Student: The target is UPF0145 protein VC_A0951, with this sequence: MIVTTTPNIEGKRIVRYCGVIAGEAILGANIFKDLSAGIRDIVGGRSGTYERELEKARAIALEELQQHAVALGANAVVGIDLDYETFGKANGMLMVSVSGTAVVVE

The starting binder is: GQLEEWRRMLRELERQDDSPEMRRMRRAVRRMIRAIERGASERVSDRAFYDVLDALSDLMEAGYNVMFIMYSRGGRRYVVSFDVKRKQ

Predicted structure:
């Protein structure tokens, strides 16, 4: 399945808009409570351990997005956006979200 | 699947010390496991899940290094990875 940040897929035509969809994963790590690391440093890949876990969380969010697209009968997702938001007591948790528009292209 | 992931998390927690925070954490995970086993309503399952997250936050504040990944699919909650270790 094609999943892209662009609003369209070059060489293909959108023949159906199936809906807005999202996929999410929660990553918990003490580093979010320690301001020295900050969310920007984690997203920027400065720690090898947290970098791998963040990659896994992103992959899961993308997989969940694609599962929702398949359930709607879509064959592509366009206009995707990745978002990171801290939450929980003392911001010890990170919500990794991806959203997009499920479509059928020809 | 889902239940095995939560049971694995519980087994990791059971290897830890017996602090009040760890006992609360184990209880929260056991409640989550029971909710899954009984096929509890979405409301009951969500409450159990949020209690797990609250207990994880308390554990982090109590001097444990915690790392986890969790997600939801079709109203079900999954634990992809979990690691816990007492700081120092």
């Amino acid at each position: 399945m094609i999943v892209t940040t662009t609003p369209n897929i070059e060489g293909k035509r959108i023949v159906r808009y199936c809906g807005v969809i999202a996929g999410e994963a929660i990553l918990g790590a003490n580093i979010f409570k320690d301001l020295s690391a900050g969310i920007r440093d984690i997203v920027g890949g400065r720690s090898g351990t947290y970098e791998r876990e963040l990659e896994k969380a992103r992959a899961i969010a993308l997989e969940e997005l694609q599962q929702h697209a398949v359930a709607l009968g879509a064959n592509a997702v366009v206009g995707i956006d990745l978002d990171y938001e801290t939450f929980g007591k003392a911001n010890g948790m990170l919500m990794v979200s991806v959203s997009g528009t499920a479509v059928v292209v020809e | 699947g889902q239940l095995e992931e939560w049971r694995r998390m519980l087994r990791e927690l059971e290897r830890q010390d017996d602090s009040p925070e760890m006992r609360r954490m184990r209880r929260a995970v056991r409640r989550m496991i029971r909710a899954i086993e009984r096929g509890a309503s979405e409301r009951v399952s969500d409450r159990a899940f949020y209690d797990v997250l609250d207990a994880l936050s308390d554990l982090m504040e109590a001097g444990y290094n915690v790392m986890f990944i969790m997600y939801s699919r079709g109203g079900r909650r999954y634990v992809v990875s979990f690691d816990v270790k007492r700081k120092q």

Tutor: Every structure and outcome here is a computational prediction, and none comes from an assay.

Student: Evaluate Y64->N with V66->S: better binder, worse binder, or equivalent?

Tutor: A far worse binder, by prediction. Both positions lie in the binder's first strand and originally make backbone hydrogen bonds to target N30. The mutant has no reliable pose. Since backbone bonds need no particular side chain, the original residues may help by holding the strand in shape.

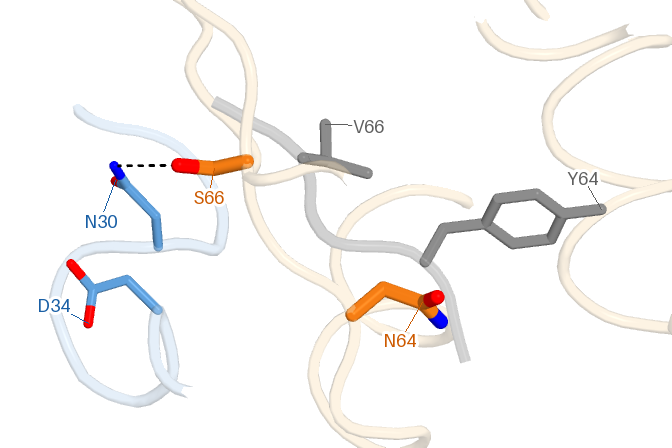
V66->S and Y64->N near target N30 and D34, with old side chains gray, new ones orange and target residues blue. Dashes in these pictures mark polar contacts in a single prediction; some don't hold up in repeat predictions, and the text doesn't count them.

Student: True or false: relative to the starting design, S57->E with M67->L would favor binding.

Tutor: True, as modelled, and this becomes the best design so far. In the binder's third helix, S57 meets only target K89, whereas E57 also reaches G88 and M93 and hydrogen-bonds to the K89 backbone. On the first strand, L67 keeps target E53 but gives up methionine's contacts with T49 and Y50. Glutamate's longer reach is the likelier benefit, though neither mutation is tested alone.

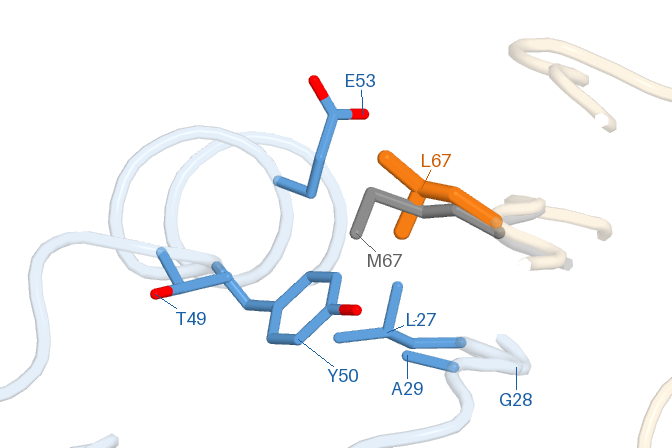
M67->L beside target T49, Y50 and E53.

Student: Would M60->W with E61->W hurt how this binder sticks to the target?

Tutor: Yes, it's predicted to hurt badly. In the third helix, M60 lies against target G28, A29, N30, K33 and G92, with a backbone hydrogen bond to K33. W60 retains only N30 and G92, while W61 leans on A90, which E61 only grazes. Rigid rings may fit here less well than a flexible chain.

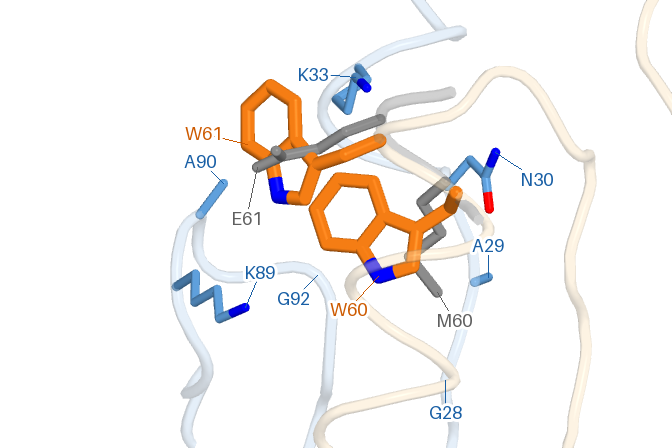
M60->W and E61->W with target G28, A29, N30, K33, A90 and G92.

Student: How does F68->L with I69->S rate: better, worse, or equivalent?

Tutor: Far worse in the prediction, with no trustworthy pose. Binder F68 pairs its backbone with target G28 and contacts I26 and M93, while I69 nestles among target L27, E53, K56 and A57. Shrinking both, and making one polar, probably strips nonpolar support from the paired strands.

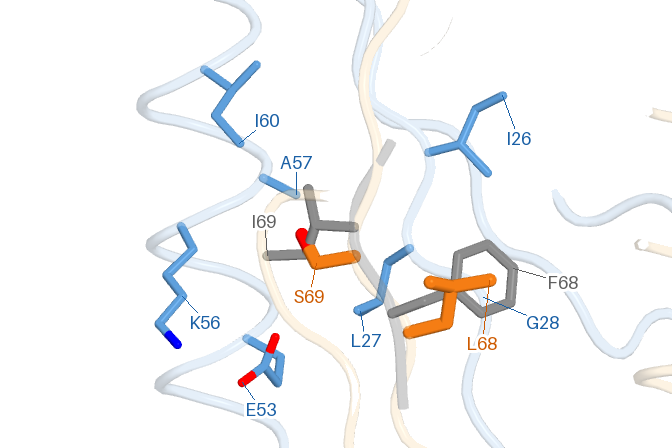
I69->S and F68->L near target I26, L27, G28, E53, K56 and A57.

Student: True or false: V66->Q with S72->N would favor binding.

Tutor: False; it is expected to disfavor binding strongly. Binder V66 has its backbone bond to target N30, and S72, farther along the strand, only brushes target E64. No convincing pose emerges afterward. Valine suits strands, so losing it may matter, but the contacts cannot settle this.

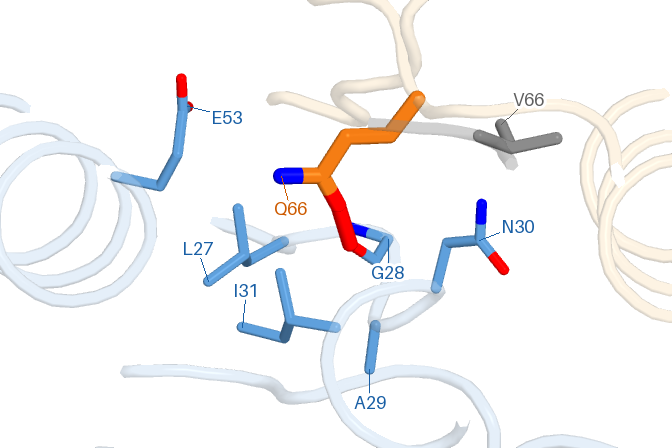
V66->Q near target A29, N30 and I31.

Student: Would L67->F with I69->T hurt?

Tutor: Yes, the predicted harm is large. Binder F67 adds target A29 to its E53 contact, but T69 trades isoleucine's fit against L27, E53, K56 and A57 for a hydrogen bond to E53. Binder M60 also loses its packing with target K33 and G92. The polar bond seems a poor substitute for nonpolar bulk.

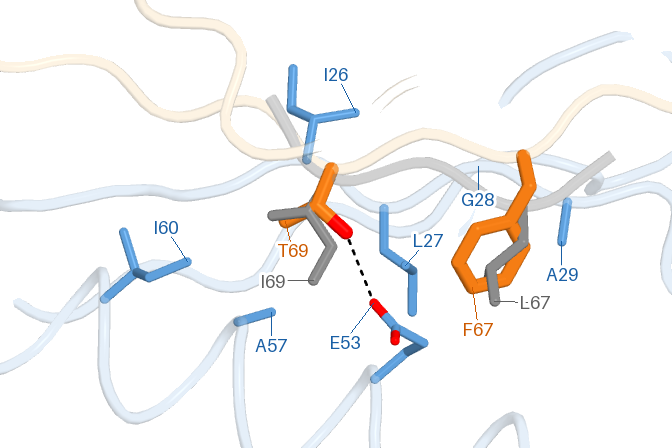
I69->T and L67->F with target L27, A29, E53 and A57.

Student: Evaluate S72->T with R73->A: better, worse, or equivalent?

Tutor: A worse binder, as computed. Binder position 72 skims target E64 either way, but A73 cannot make arginine's salt bridge to that glutamate. Binder S81 also loses its hydrogen bond to target E53. Those lost polar links may together explain the drop.

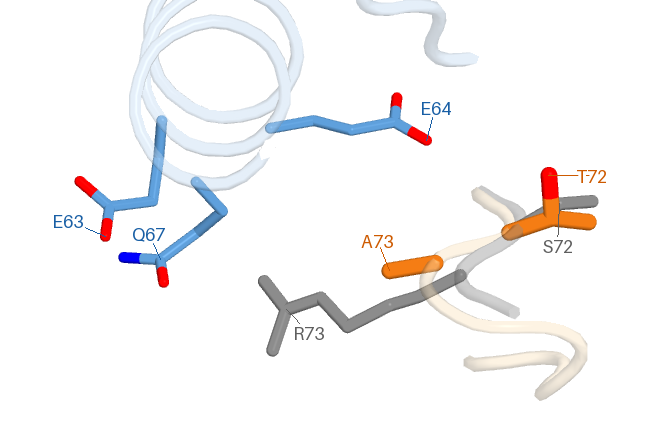
R73->A and S72->T near target E63, E64 and Q67.

Student: True or false: V66->T with V80->I would favor binding.

Tutor: False; the prediction is far worse and offers no dependable pose. Beforehand, binder V66 bonds through its backbone to target N30, and V80, on the second strand, rests against target I60. Threonine nearly matches valine's shape, so added polarity at 66 or crowding at 80 could be responsible.

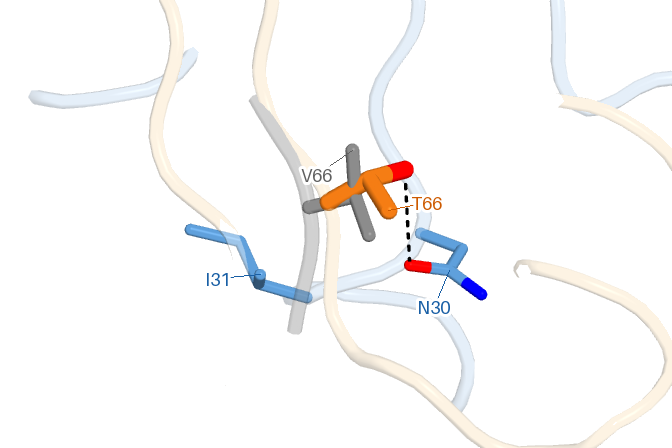
V66->T beside target N30 and I31.

Student: Would F49->H with K87->Q hurt binding?

Tutor: Yes, severely, according to the prediction. F49, in the third helix, covers target I26, and K87, in a binder loop, only grazes target N30. Neither replacement holds a stable contact, and binder E57 loses its bond to the target's K89 backbone. Histidine is probably too polar a partner for I26.

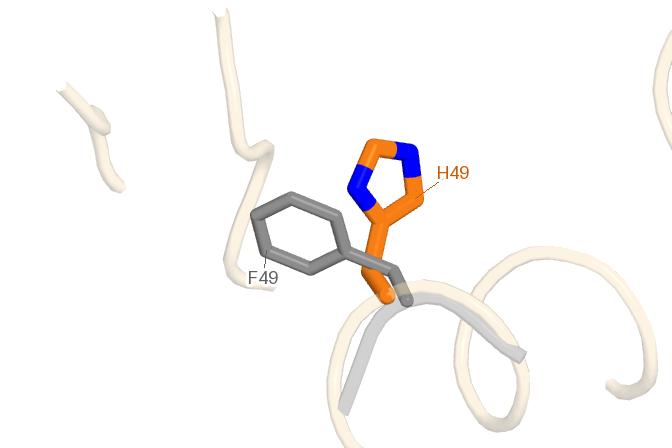
F49->H, with the old binder overlaid on the new pose and no target residue near enough to draw.

Student: Is E61->M with S81->T better, worse, or equivalent?

Tutor: Better, by prediction, so both mutations join the best design so far. Binder E61 is only loosely near target K33 and A90, and M61 makes no lasting contact in this model. On the second strand, S81 hydrogen-bonds to target E53, while T81 bonds to K56. Threonine suits strands and methionine suits helices, but the contacts don't clearly explain the gain.

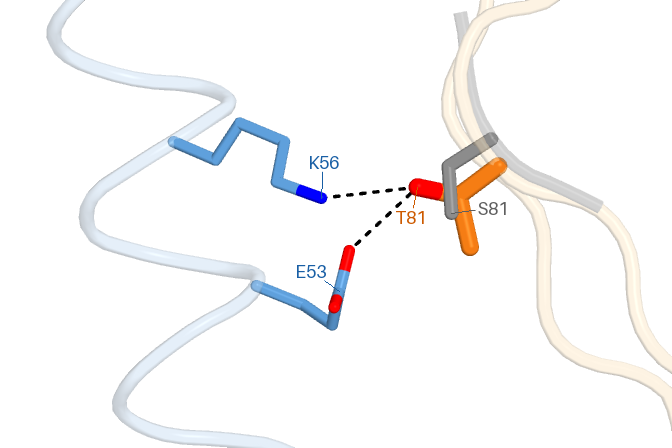
S81->T with target E53 and K56.

Student: True or false: M60->Q with N65->P would favor binding.

Tutor: False; predicted binding is about the same, so neither mutation is kept. Binder Q60 holds on to target N30 and G92, loses G28 and A29, and gains M93 and a hydrogen bond to the G92 backbone. Binder position 65 stays peripheral, near target N30. Elsewhere, binder V66 pairs its backbone with N30, while R73 loses target E64. The gains and losses may cancel.

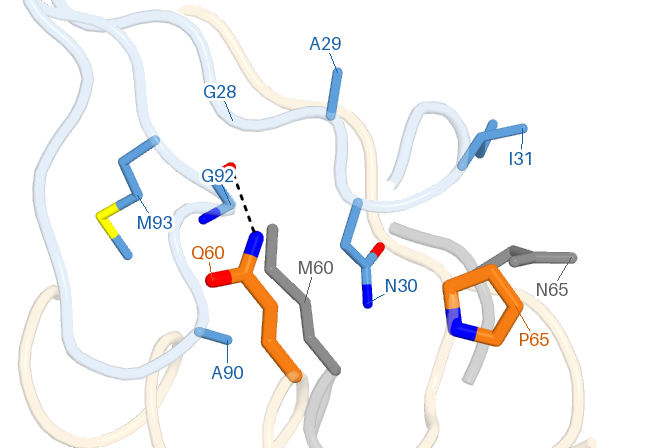
M60->Q and N65->P near target G28, A29, N30, G92 and M93.

Student: Would I69->L with M70->A hurt?

Tutor: No, it should help greatly, the prediction says, making this the best design so far. Binder L69 keeps target L27, K56 and A57 and exchanges E53 for the nonpolar I60. A70 preserves methionine's backbone pairing with target I26. Binder L53 now reaches target I26 and F87, and D54 meets K89, although F68 loses its side-chain contacts. Perhaps leucine fits better while alanine lets the helix settle closer; their shares cannot be separated.

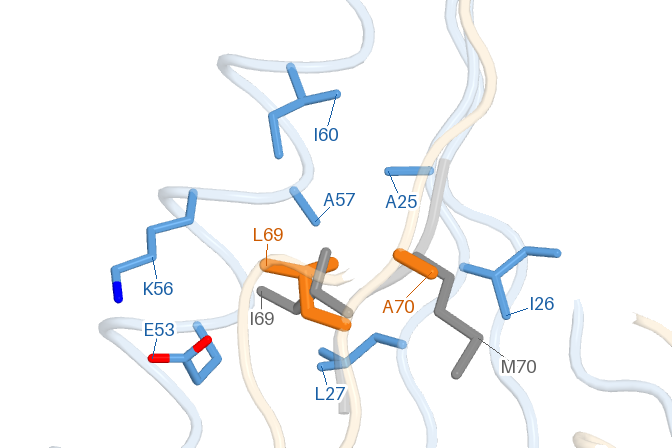
I69->L and M70->A with target I26, L27, K56, A57 and I60.

Student: Evaluate L53->V with F68->V: better, worse, or equivalent?

Tutor: Far worse, as modelled. From the third helix, binder L53 spans target I26, F87 and M93, but V53 reaches only M93. Binder V68 keeps the backbone pairing with target G28. Valine is shorter than leucine and less suited to helices, so it probably leaves this greasy patch underfilled.

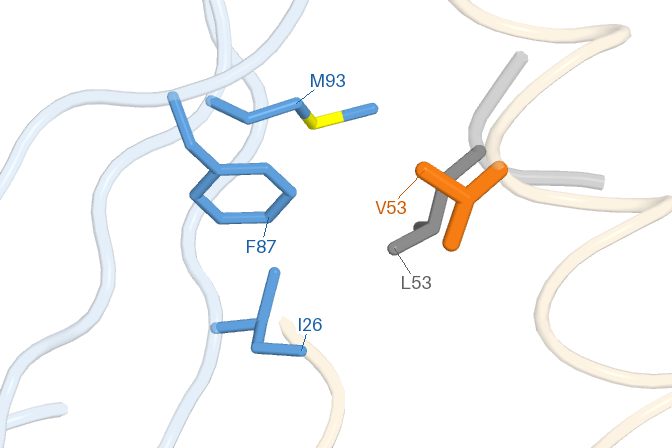
L53->V with target I26, F87 and M93.

Student: True or false: E57->K with V66->L would favor binding.

Tutor: False; it is predicted to disfavor binding heavily. Binder E57 by now hydrogen-bonds to the target's loop backbone from K89 through G92, whereas K57 hardly reaches the loop. Lysine cannot accept bonds from backbone NH groups and may repel K89. Binder D54 and D58 lose their salt bridges to K89, and L66 lacks valine's backbone bond to target N30.

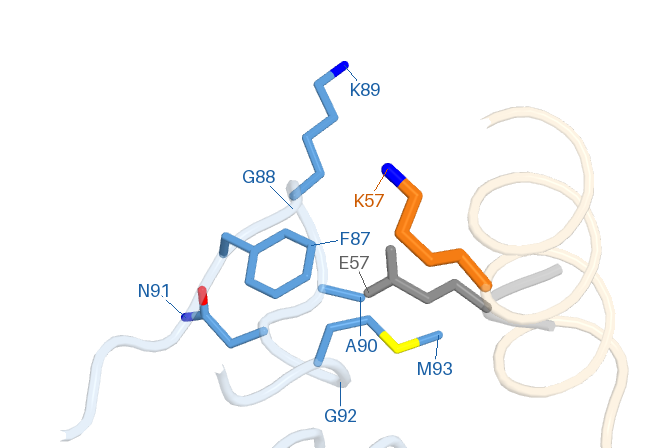
E57->K beside the target loop from G88 to G92.

Student: Would N65->D with L69->Q hurt?

Tutor: Yes, it's predicted to hurt. Binder position 65 remains at the fringe of target N30. Binder Q69 keeps target L27 and A57 and hydrogen-bonds to E53 and the A57 backbone, but loses leucine's contacts with K56 and I60. As with serine and threonine, a polar group seems ill suited here.

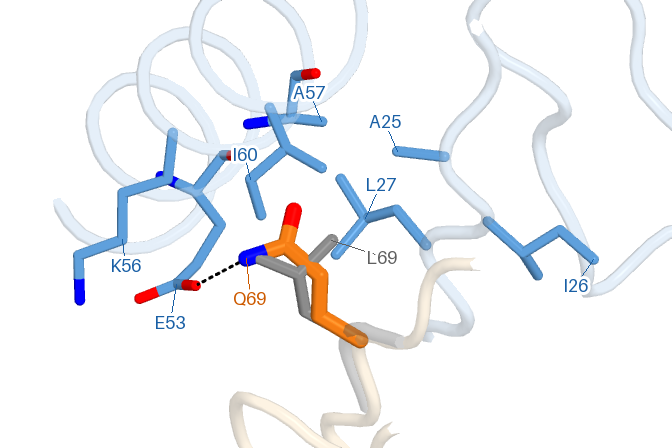
L69->Q among target L27, E53, K56, A57 and I60.

Student: What about D54->W with Y64->F: better, worse, or equivalent?

Tutor: Much worse, by prediction. In the third helix, D54 forms a salt bridge with target K89, while W54 lies against M93 instead. Binder L53 loses target I26, F87 and M93, suggesting that the large ring displaces it. Binder F64 retains tyrosine's backbone bond to target N30.

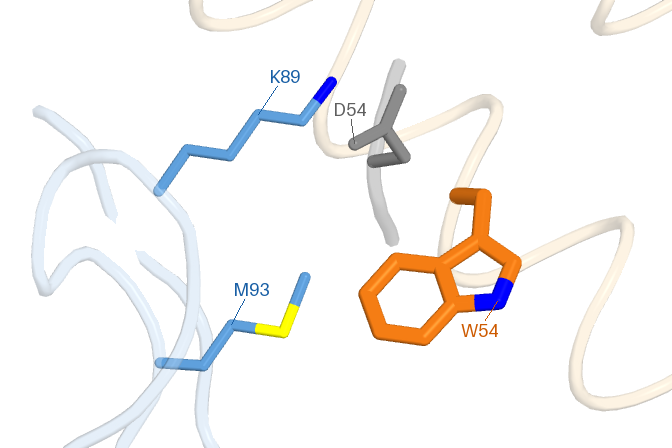
D54->W with target K89 and M93.

Student: True or false: E57->A with A70->F would favor binding.

Tutor: False; computed binding is far worse. Binder A57 still touches target K89 but has none of glutamate's hydrogen bonds to the loop. F70 keeps the backbone pairing with target I26, yet binder D54, L56 and M61 each lose a target contact. Both the missing carboxylate and the added bulk could loosen the helix.

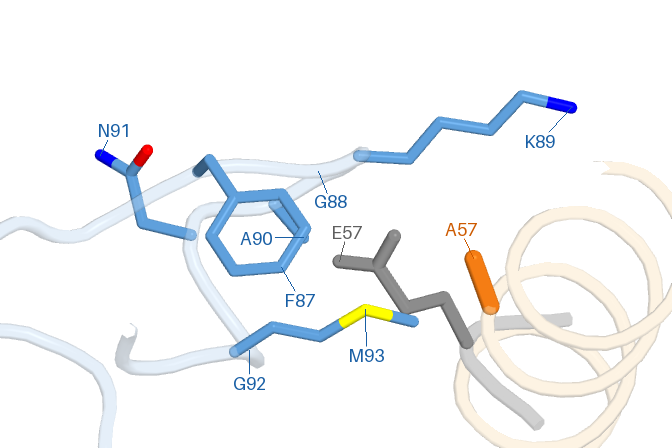
E57->A beside target K89, A90, N91 and G92.

Student: Which design comes out best overall?

Tutor: The one carrying S57->E, E61->M, M67->L, I69->L, M70->A and S81->T. It is predicted to bind far better than the start, with a confidently modelled interface. Its sequence is: GQLEEWRRMLRELERQDDSPEMRRMRRAVRRMIRAIERGASERVSDRAFYDVLDALEDLMMAGYNVLFLAYSRGGRRYVVTFDVKRKQ

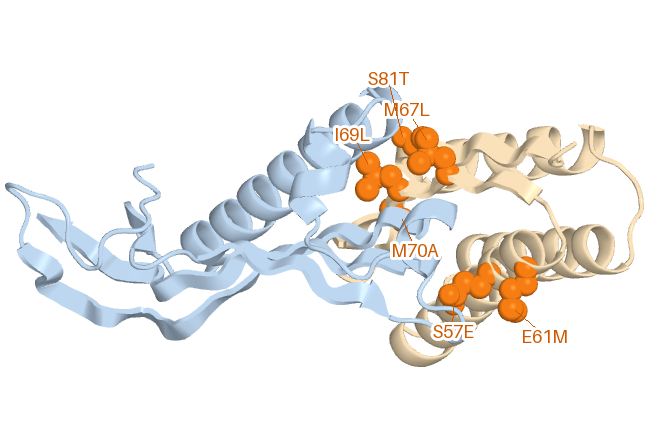
The whole final complex, with the target pale blue, the binder pale orange and side chains that differ from the start as orange spheres.

Student: So what does this target want from a binder?

Tutor: Mutations come in pairs, so individual preferences are inferences. The predictions favor a strand whose backbone pairs with target I26 and G28 through binder positions 70 and 68, and bonds to N30 through 64 and 66. Along it, they favor valine at 66, leucine at 69 against target L27, A57 and I60, and a small residue at 70. Binder R73 supplies a positive charge for target E63 and E64, and T81 a hydroxyl near E53 and K56.

On the helix, they favor nonpolar F49 against target I26, and L53 across I26, F87 and M93. Binder E57 hydrogen-bonds to the target's loop backbone, with acidic D54 and D58 pairing with K89. Position 60 appears to suit a flexible chain, either methionine or glutamine.

The predictions argue against polar residues at 49 or 69, shortening L53, removing or reversing the charge at 57, and tryptophan at 54, 60 or 61. Every design that replaces V66 or F68 also fares far worse.